Target, a YmaF family protein from Bacillales: MRDNHYHDIEYIWWDNRVVAVHKHSFSTQTSVNDGHQHVVQGTTKDTVQGLDQHVHSFEGQTTFDDGHVHYFRGWTGPPIVIPNRGHYHEFAGMTSYNDGHTHSFKGATSILKAPGGVNI

Starting binder, a 93-residue minibinder: QLFNFSEKEKEKILKSFLKQRGYYVNFLKDLNEDEEYIKYFIKKVKEIKSADDLMDLIKDIEEKRENGEYSPKFLSDIMNFKNGLIYIMEDVQ

Computed backbone of the complex, before any changes:
């Protein structure tokens, strides 16, 4: 019989200076331009560690609305910690110029829960 | 130079940008942190009179990033803004 309780535990990052590689999901609506809007949604790329804080890149294609799509790529901001729940990131950007216009978007990623209540 | 456009392409780039300039300005107005850079880049966007000015703005954004001038939050936002400017030029190619 395996005892797994110490493998599930607070051994990770007791030092807290290194963030484990992870991803977030996101979904947000663009601004209304040219009489319509799209959804910017997807999953970020893996954690990229900066000097003091980590970020994620993201890219994708919007939903098909008003007969077209747009493309997007960008970076999230640094982590926003929610005590006892985990963290998320905010982001803002512009879509590709398609069909004679662009859209702006802004939003927040999903909250990644910290195992055992440890904040990252 | 990272971009090499004909005069016709430059005219199209400028026309497309000017049609959308208000959205770029509004994006910058909604940013937080580094307020002096927000004001600076809004002014630069409003002063664009050619595709060359647009390309110079992109270079300016990159040079400031390379020099470490932005806060972490503004860094991501202004890089995403830069992508928005680049998209106008990519559409012409």
């Amino acid at each position: 019989m395996r005892d797994n309780h110490y493998h599930d535990i607070e051994y990770i990052w007791w030092d807290n200076r290194v963030v484990a590689v992870h991803k977030h999901s996101f979904s947000t609506q663009t601004s209304v331009n040219d009489g319509h809007q799209h959804v910017v949604q997807g999953t970020t790329k893996d954690t990229v560690q900066g000097l003091d804080q980590h970020v994620h890149s993201f890219e994708g294609q919007t939903t098909f609305d008003d007969g077209h799509v747009h493309y997007f790529r960008g970076w999230t901001g640094p982590p926003i910690v929610i005590p006892n729940r985990g963290h998320y990131h905010e982001f803002a950007g512009m879509t590709s110029y398609n069909d004679g216009h662009t859209h702006s978007f802004k939003g927040a990623t999903s909250i990644l829960k910290a195992p055992g209540g440890v904040n990252i | 130079q990272l971009f090499n456009f004909s005069e016709k392409e430059k005219e199209k780039i400028l026309k497309s940008f000017l049609k959308q300039r208000g959205y770029y300005v509004n994006f910058l107005k909604d940013l937080n942190e580094d307020e002096e850079y927000i004001k600076y880049f809004i002014k630069k966007v409003k002063e664009i009179k050619s595709a060359d000015d647009l390309m110079d703005l992109i270079k300016d954004i990159e040079e400031k990033r390379e020099n470490g001038e932005y806060s972490p939050k503004f860094l991501s936002d202004i890089m995403n803004f830069k992508n928005g400017l680049i998209y106008i030029m990519e559409d012409v190619q």

The binder's helices 1 and 4 lie against a patch of target strands and loops. Helix 1 meets target Asn33 and the stretch from Ala92 to Thr102, while helix 4 runs along target Arg73 to Pro78 and reaches Tyr97. All structures and binding effects described here are computed, not measured. Each variant is compared with its parent, the best design so far, and mutated positions always belong to the binder.

## Variant 1: Ser76 to Thr, Glu90 to Ala

Ser76 rests on target Trp75 and hydrogen-bonds to the Gly77 backbone, while Glu90 forms a salt bridge with target Arg73. The variant ranks far lower, with no reliable binding pose. Alanine cannot pair with arginine, and threonine's branch may crowd the target backbone.

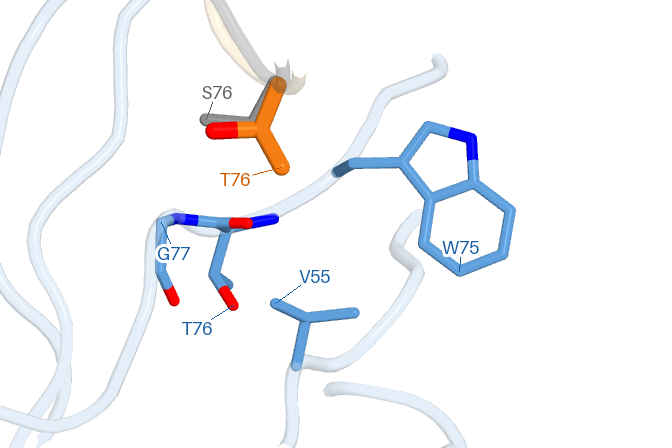
Ser76 to Thr, overlaid on the parent's pose near target Trp75 and Gly77, with the old side chain gray, the new one orange and target residues blue. Only one of the repeated predictions is pictured each time, with dashes for its possible hydrogen bonds; the discussion ignores those that don't recur across predictions.

## Variant 2: Asp77 to Glu, Glu90 to Pro

Asp77 only grazes target Ala92, and Glu90 pairs with target Arg73. These mutations are predicted to be severely damaging, leaving the pose uncertain. Proline is the likelier cause, since it removes the charge and tends to break helices.

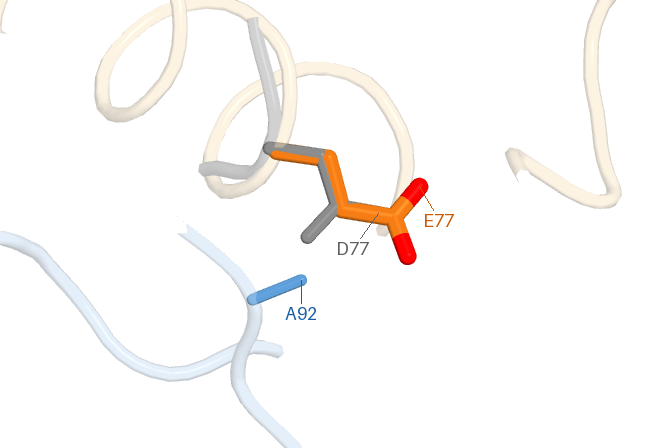
Asp77 to Glu, with target Ala92.

## Variant 3: Gln20 to Met, Glu90 to Phe

Gln20 lies against target Tyr97, His101 and Thr102 and bonds to the Thr102 backbone; Glu90 supplies the salt bridge. Predicted binding is greatly impaired, and no convincing complex emerges. Both replacements are hydrophobic, so lost polar pairing at either site could be responsible.

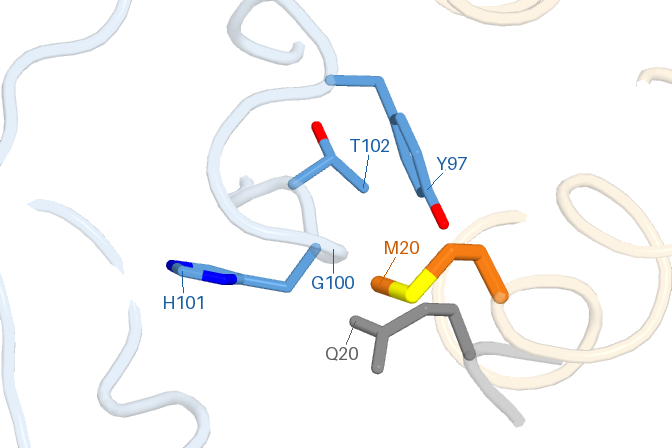
Gln20 to Met, with target Tyr97, His101 and Thr102.

## Variant 4: Gln20 to Leu, Phe27 to Lys, Ser76 to Ala

Gln20 and Ser76 both bond to target backbone, and Phe27 covers target Ala92, Gly93 and Met94. This combination ranks lower. Leu20 and Ala76 keep some packing but lose those bonds, while Lys27 bonds to the backbone of target Gly93 and Phe105. The new bonds apparently fail to repay the lost ones and the missing aromatic cover.

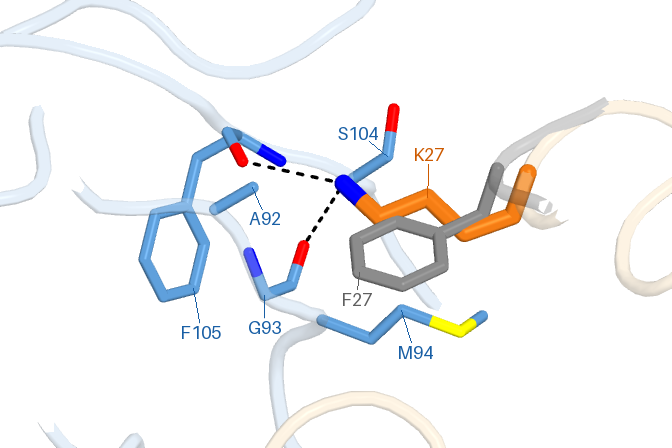
Phe27 to Lys, with target Ala92 to Met94 and Phe105.

## Variant 5: Tyr23 to Phe, Pro72 to Lys, Asn80 to Ser

Tyr23 touches target Asn33, and Pro72 brushes target Gln53 and Pro78. Asn80 sits on target Gly74, bonding to the Trp75 and Ala92 backbones. The variant falls far below the parent and lacks a dependable pose. Serine is probably too short to bridge the two strands, although the other mutations may contribute.

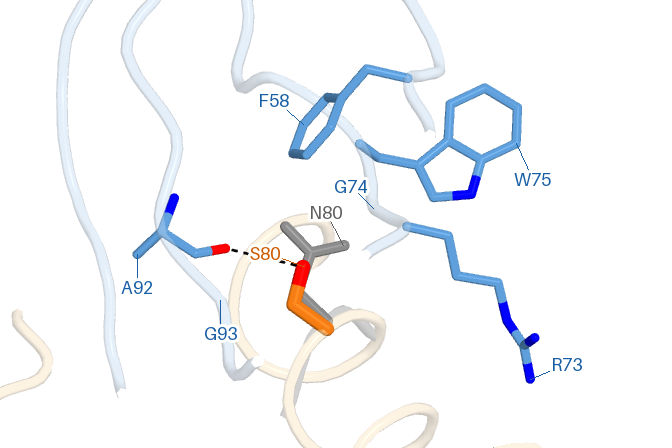
Asn80 to Ser, with target Gly74, Trp75 and Ala92.

## Variant 6: Tyr24 to Phe, Asn83 to Gln, Glu90 to Trp

Tyr24 contacts target Met94 and Thr102, while Asn83 bonds to the backbone of target Arg73 and Glu90 pairs with its side chain. The set is predicted to be highly damaging. Phe24 retains only Met94, Gln83 leans on Arg73 without bonding, and Trp90 scarcely reaches it. The loss of polar contacts around this arginine is a plausible explanation.

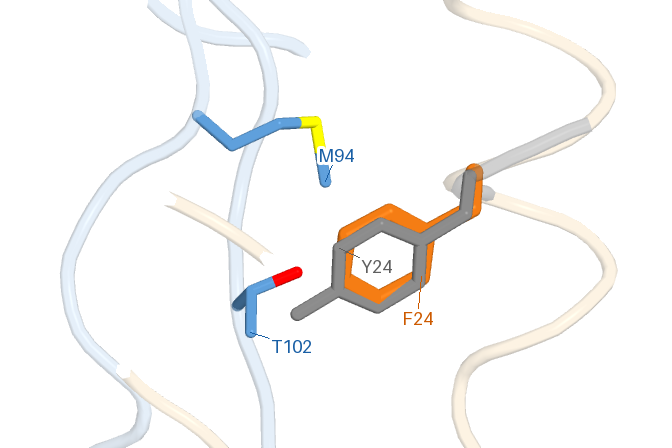
Tyr24 to Phe, with target Met94 and Thr102.

## Variant 7: Ser16 to Phe, Ser76 to Asn, Asn80 to Phe

Ser16 touches and hydrogen-bonds to target Tyr97; Ser76 and Asn80 lie close against the target backbone around Trp75. The variant ranks much lower, with no trustworthy pose. Every replacement is larger, suggesting too little room at one or more of these sites.

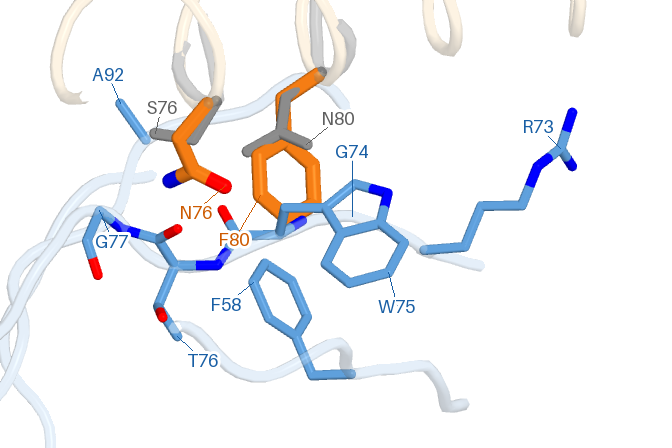
Asn80 to Phe and Ser76 to Asn, overlaid on the parent's pose near target Gly74 to Gly77 and Ala92.

## Variant 8: Asp77 to Tyr, Met89 to Leu

Asp77 makes marginal contact with target Ala92, and Met89 has no persistent target partner. The pair is predicted to improve binding and is carried into the new parent. Tyr77 lies against target Phe91 and Ala92, whereas Leu89 stays out of contact. The ring probably covers surface that aspartate left unused, though an indirect effect of leucine remains possible.

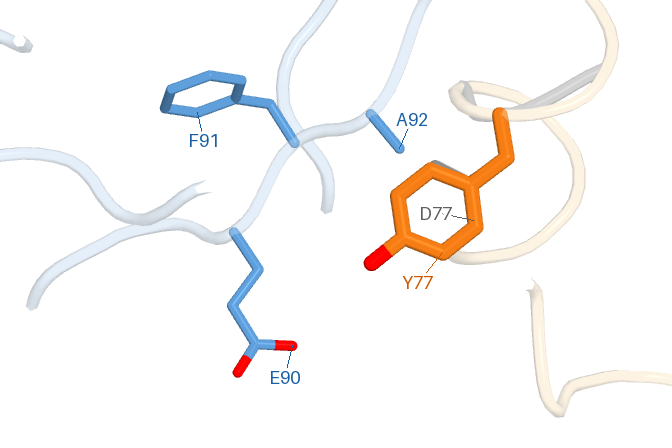
Asp77 to Tyr, with target Glu90, Phe91 and Ala92.

## Variant 9: Phe27 to Leu, Lys73 to His, Tyr87 to Phe

Phe27 covers target Ala92 to Met94. Lys73 touches target Pro78 and, in this parent, pairs with target Glu90. Tyr87 packs against target Arg73, Thr95 and Ser96 and bonds to the Arg73 backbone. The variant ranks lower. Packing partners are retained, but the Lys73 salt bridge and the backbone bonds from Tyr87 and binder Asn83 disappear, suggesting that packing alone is insufficient.

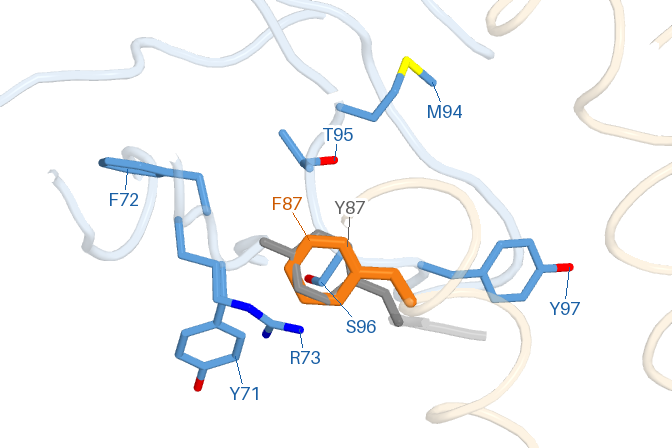
Tyr87 to Phe, with target Arg73, Thr95 and Ser96.

## Variant 10: Tyr24 to Val, Lys73 to Tyr, Asn80 to Val

Tyr24 meets target Met94 and Thr102, Lys73 meets target Pro78 and Glu90, and Asn80 bridges the strands. Binding is predicted to be heavily impaired, and the pose is unresolved. Lost reach at 24, charge at 73 or hydrogen bonding at 80 could each contribute.

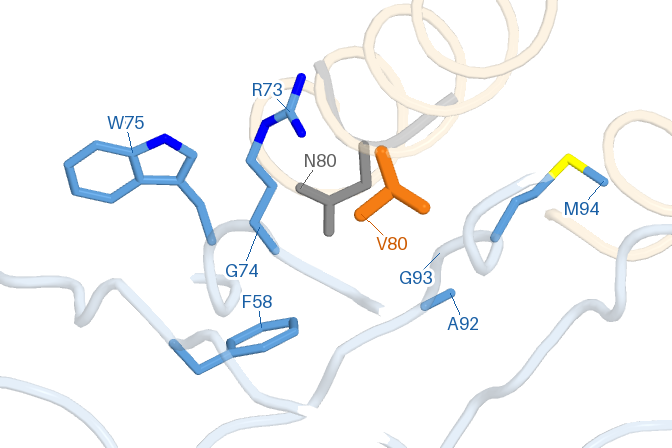
Asn80 to Val, overlaid on the parent's pose near target Gly74, Trp75 and Ala92.

## Variant 11: Asn80 to Phe, Ile86 to Asp, Tyr87 to Met

Asn80 and Tyr87 both bond to target backbone, while Ile86 just skims target Arg73. The result ranks far lower, without a credible pose. Neither Phe80 nor Met87 can reproduce those side-chain bonds, which may explain the drop.

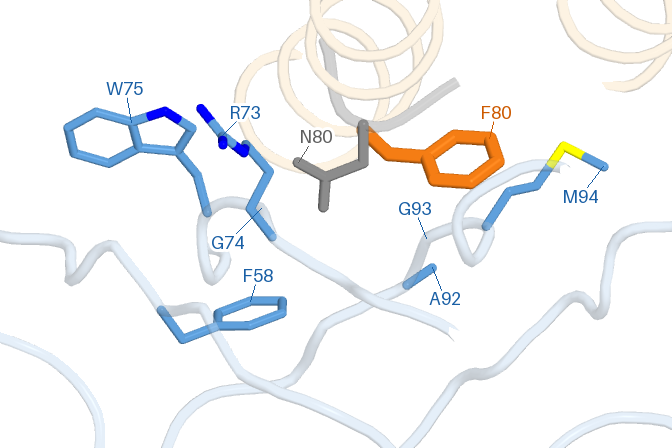
Asn80 to Phe, with target Gly74, Trp75 and Ala92.

## Variant 12: Gln20 to Phe, Glu90 to Gln

In this parent Gln20 bonds to target Asn33 as well as the Thr102 backbone, and Glu90 pairs with target Arg73. The mutations are predicted to be damaging. Phe20 preserves the packing without the bonds, and Gln90 loses steady contact. Glutamine matches glutamate in size, so charge probably matters at 90. New contacts, including a salt bridge from binder Asp30 to target Lys106, do not compensate.

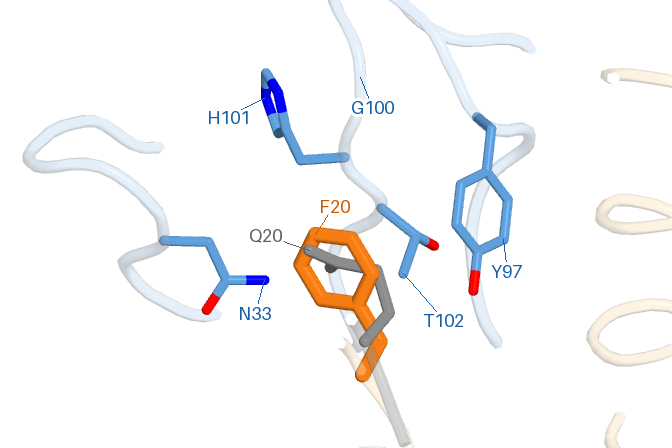
Gln20 to Phe, with target Asn33, Tyr97, His101 and Thr102.

## Variant 13: Tyr23 to Met, Tyr70 to Phe

Tyr23 rests on target Asn33, and Tyr70, in a loop, has no lasting target contact. The pair is predicted to be tolerated, ranking about level, and the parent is kept. Met23 touches target His103 as well as Asn33, but this extra reach brings no evident gain.

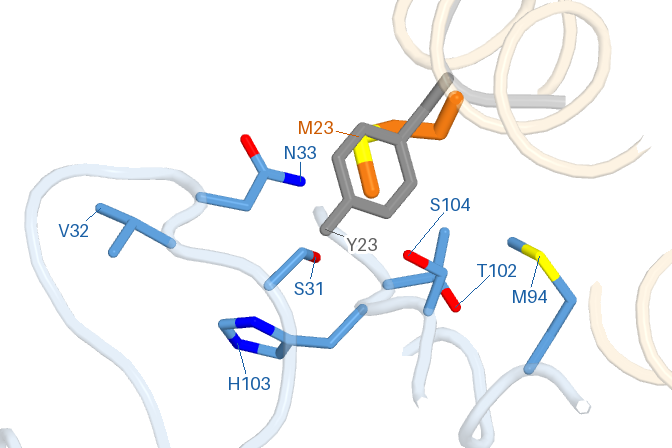
Tyr23 to Met, with target Asn33 and His103.

## Variant 14: Tyr24 to His, Ser76 to Glu

Tyr24 lies on target Met94 and Thr102, and Ser76 on target Trp75. This variant ranks far lower and yields no secure pose. Histidine offers less hydrophobic surface, and glutamate may be too large for the serine's site.

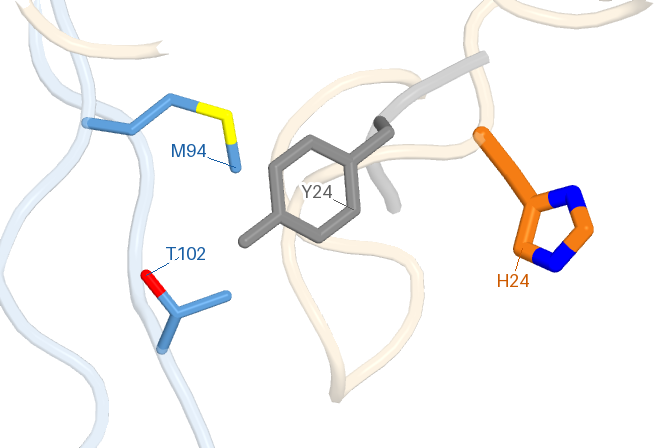
Tyr24 to His, overlaid on the parent's pose near target Met94 and Thr102.

## Variant 15: Leu2 to Phe, Gln20 to Glu, Tyr23 to Met

Leu2 is a loop residue without a steady target partner. Gln20 bonds to target Asn33 and Thr102, and Tyr23 touches Asn33. The combination is predicted to be advantageous and becomes the parent. Phe2 remains out of contact. Glu20 gives up the Thr102 backbone bond but keeps the Asn33 bond and its packing, while Met23 spreads across target Asn33, Met94, Thr102, His103 and Ser104. Since Met23 brought no gain in variant 13, the benefit may depend on its pairing with Glu20, or on Phe2.

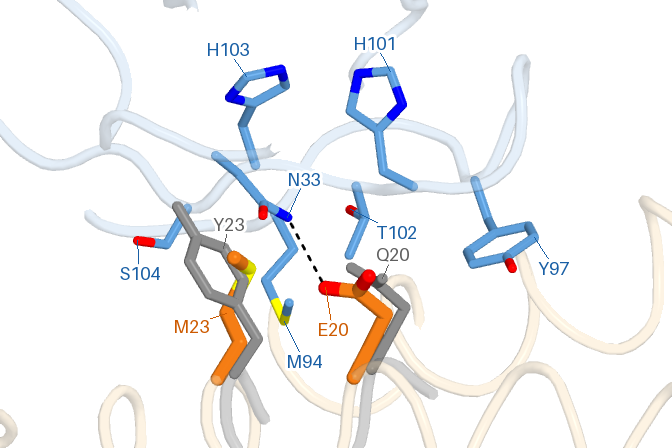
Tyr23 to Met and Gln20 to Glu, with target Asn33, Met94, Tyr97 and His101 to Ser104.

## Variant 16: Glu20 to Gln, Met23 to Asp

Glu20 bonds to target Asn33, beside the broad patch covered by Met23. The variant ranks lower. Gln20 regains the Thr102 backbone bond and Asp23 takes over the bond to Asn33, but methionine's packing is gone, as is the bond from binder Ser16 to target Tyr97. A short, charged side chain probably covers this patch poorly.

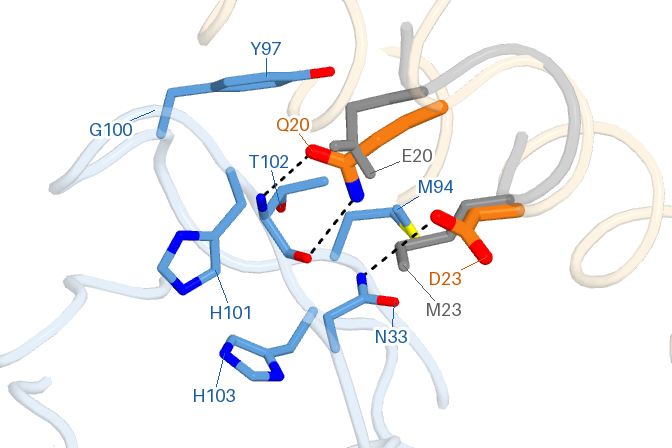
Glu20 to Gln and Met23 to Asp, with target Asn33, Met94, Thr102 and His103.

## What the target favors

The best design is variant 15, which carries Phe2, Glu20, Met23, Tyr77 and Leu89 and ranks far above the start: QFFNFSEKEKEKILKSFLKERGMYVNFLKDLNEDEEYIKYFIKKVKEIKSADDLMDLIKDIEEKRENGEYSPKFLSYIMNFKNGLIYILEDVQ

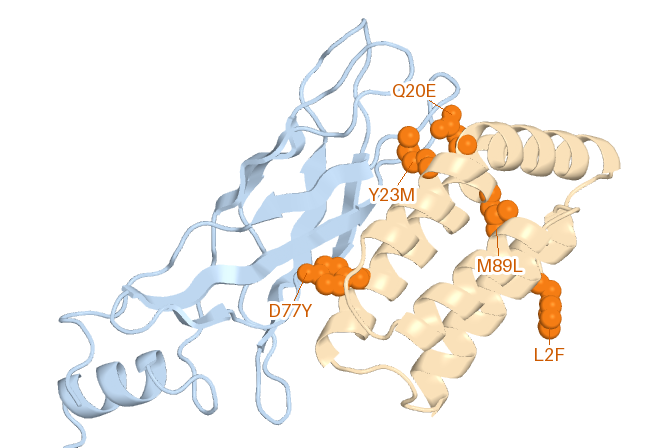
The final complex, with the target pale blue, the binder pale orange and side chains that differ from the start as orange spheres.

Mutations always came in groups, so individual preferences are inferences. On binder helix 4, the predictions favor a small Ser76 against target Trp75, an aromatic Tyr77 over target Phe91 and Ala92, and Asn80 bonding to both strands. Target Arg73 appears best served by Tyr87's hydroxyl at its backbone and Glu90's negative charge at its side chain.

On binder helix 1, they favor Ser16 beside target Tyr97, a polar Glu20 that bonds to target Asn33, a flexible hydrophobic Met23 next to it, and aromatic rings at 24 and 27 over target Met94.

The predictions argue against bulk at binder positions 76 and 80, a short charged residue at 23, loss of the charge at 90, and trading the polar groups at 20, 80 and 87 for purely hydrophobic side chains.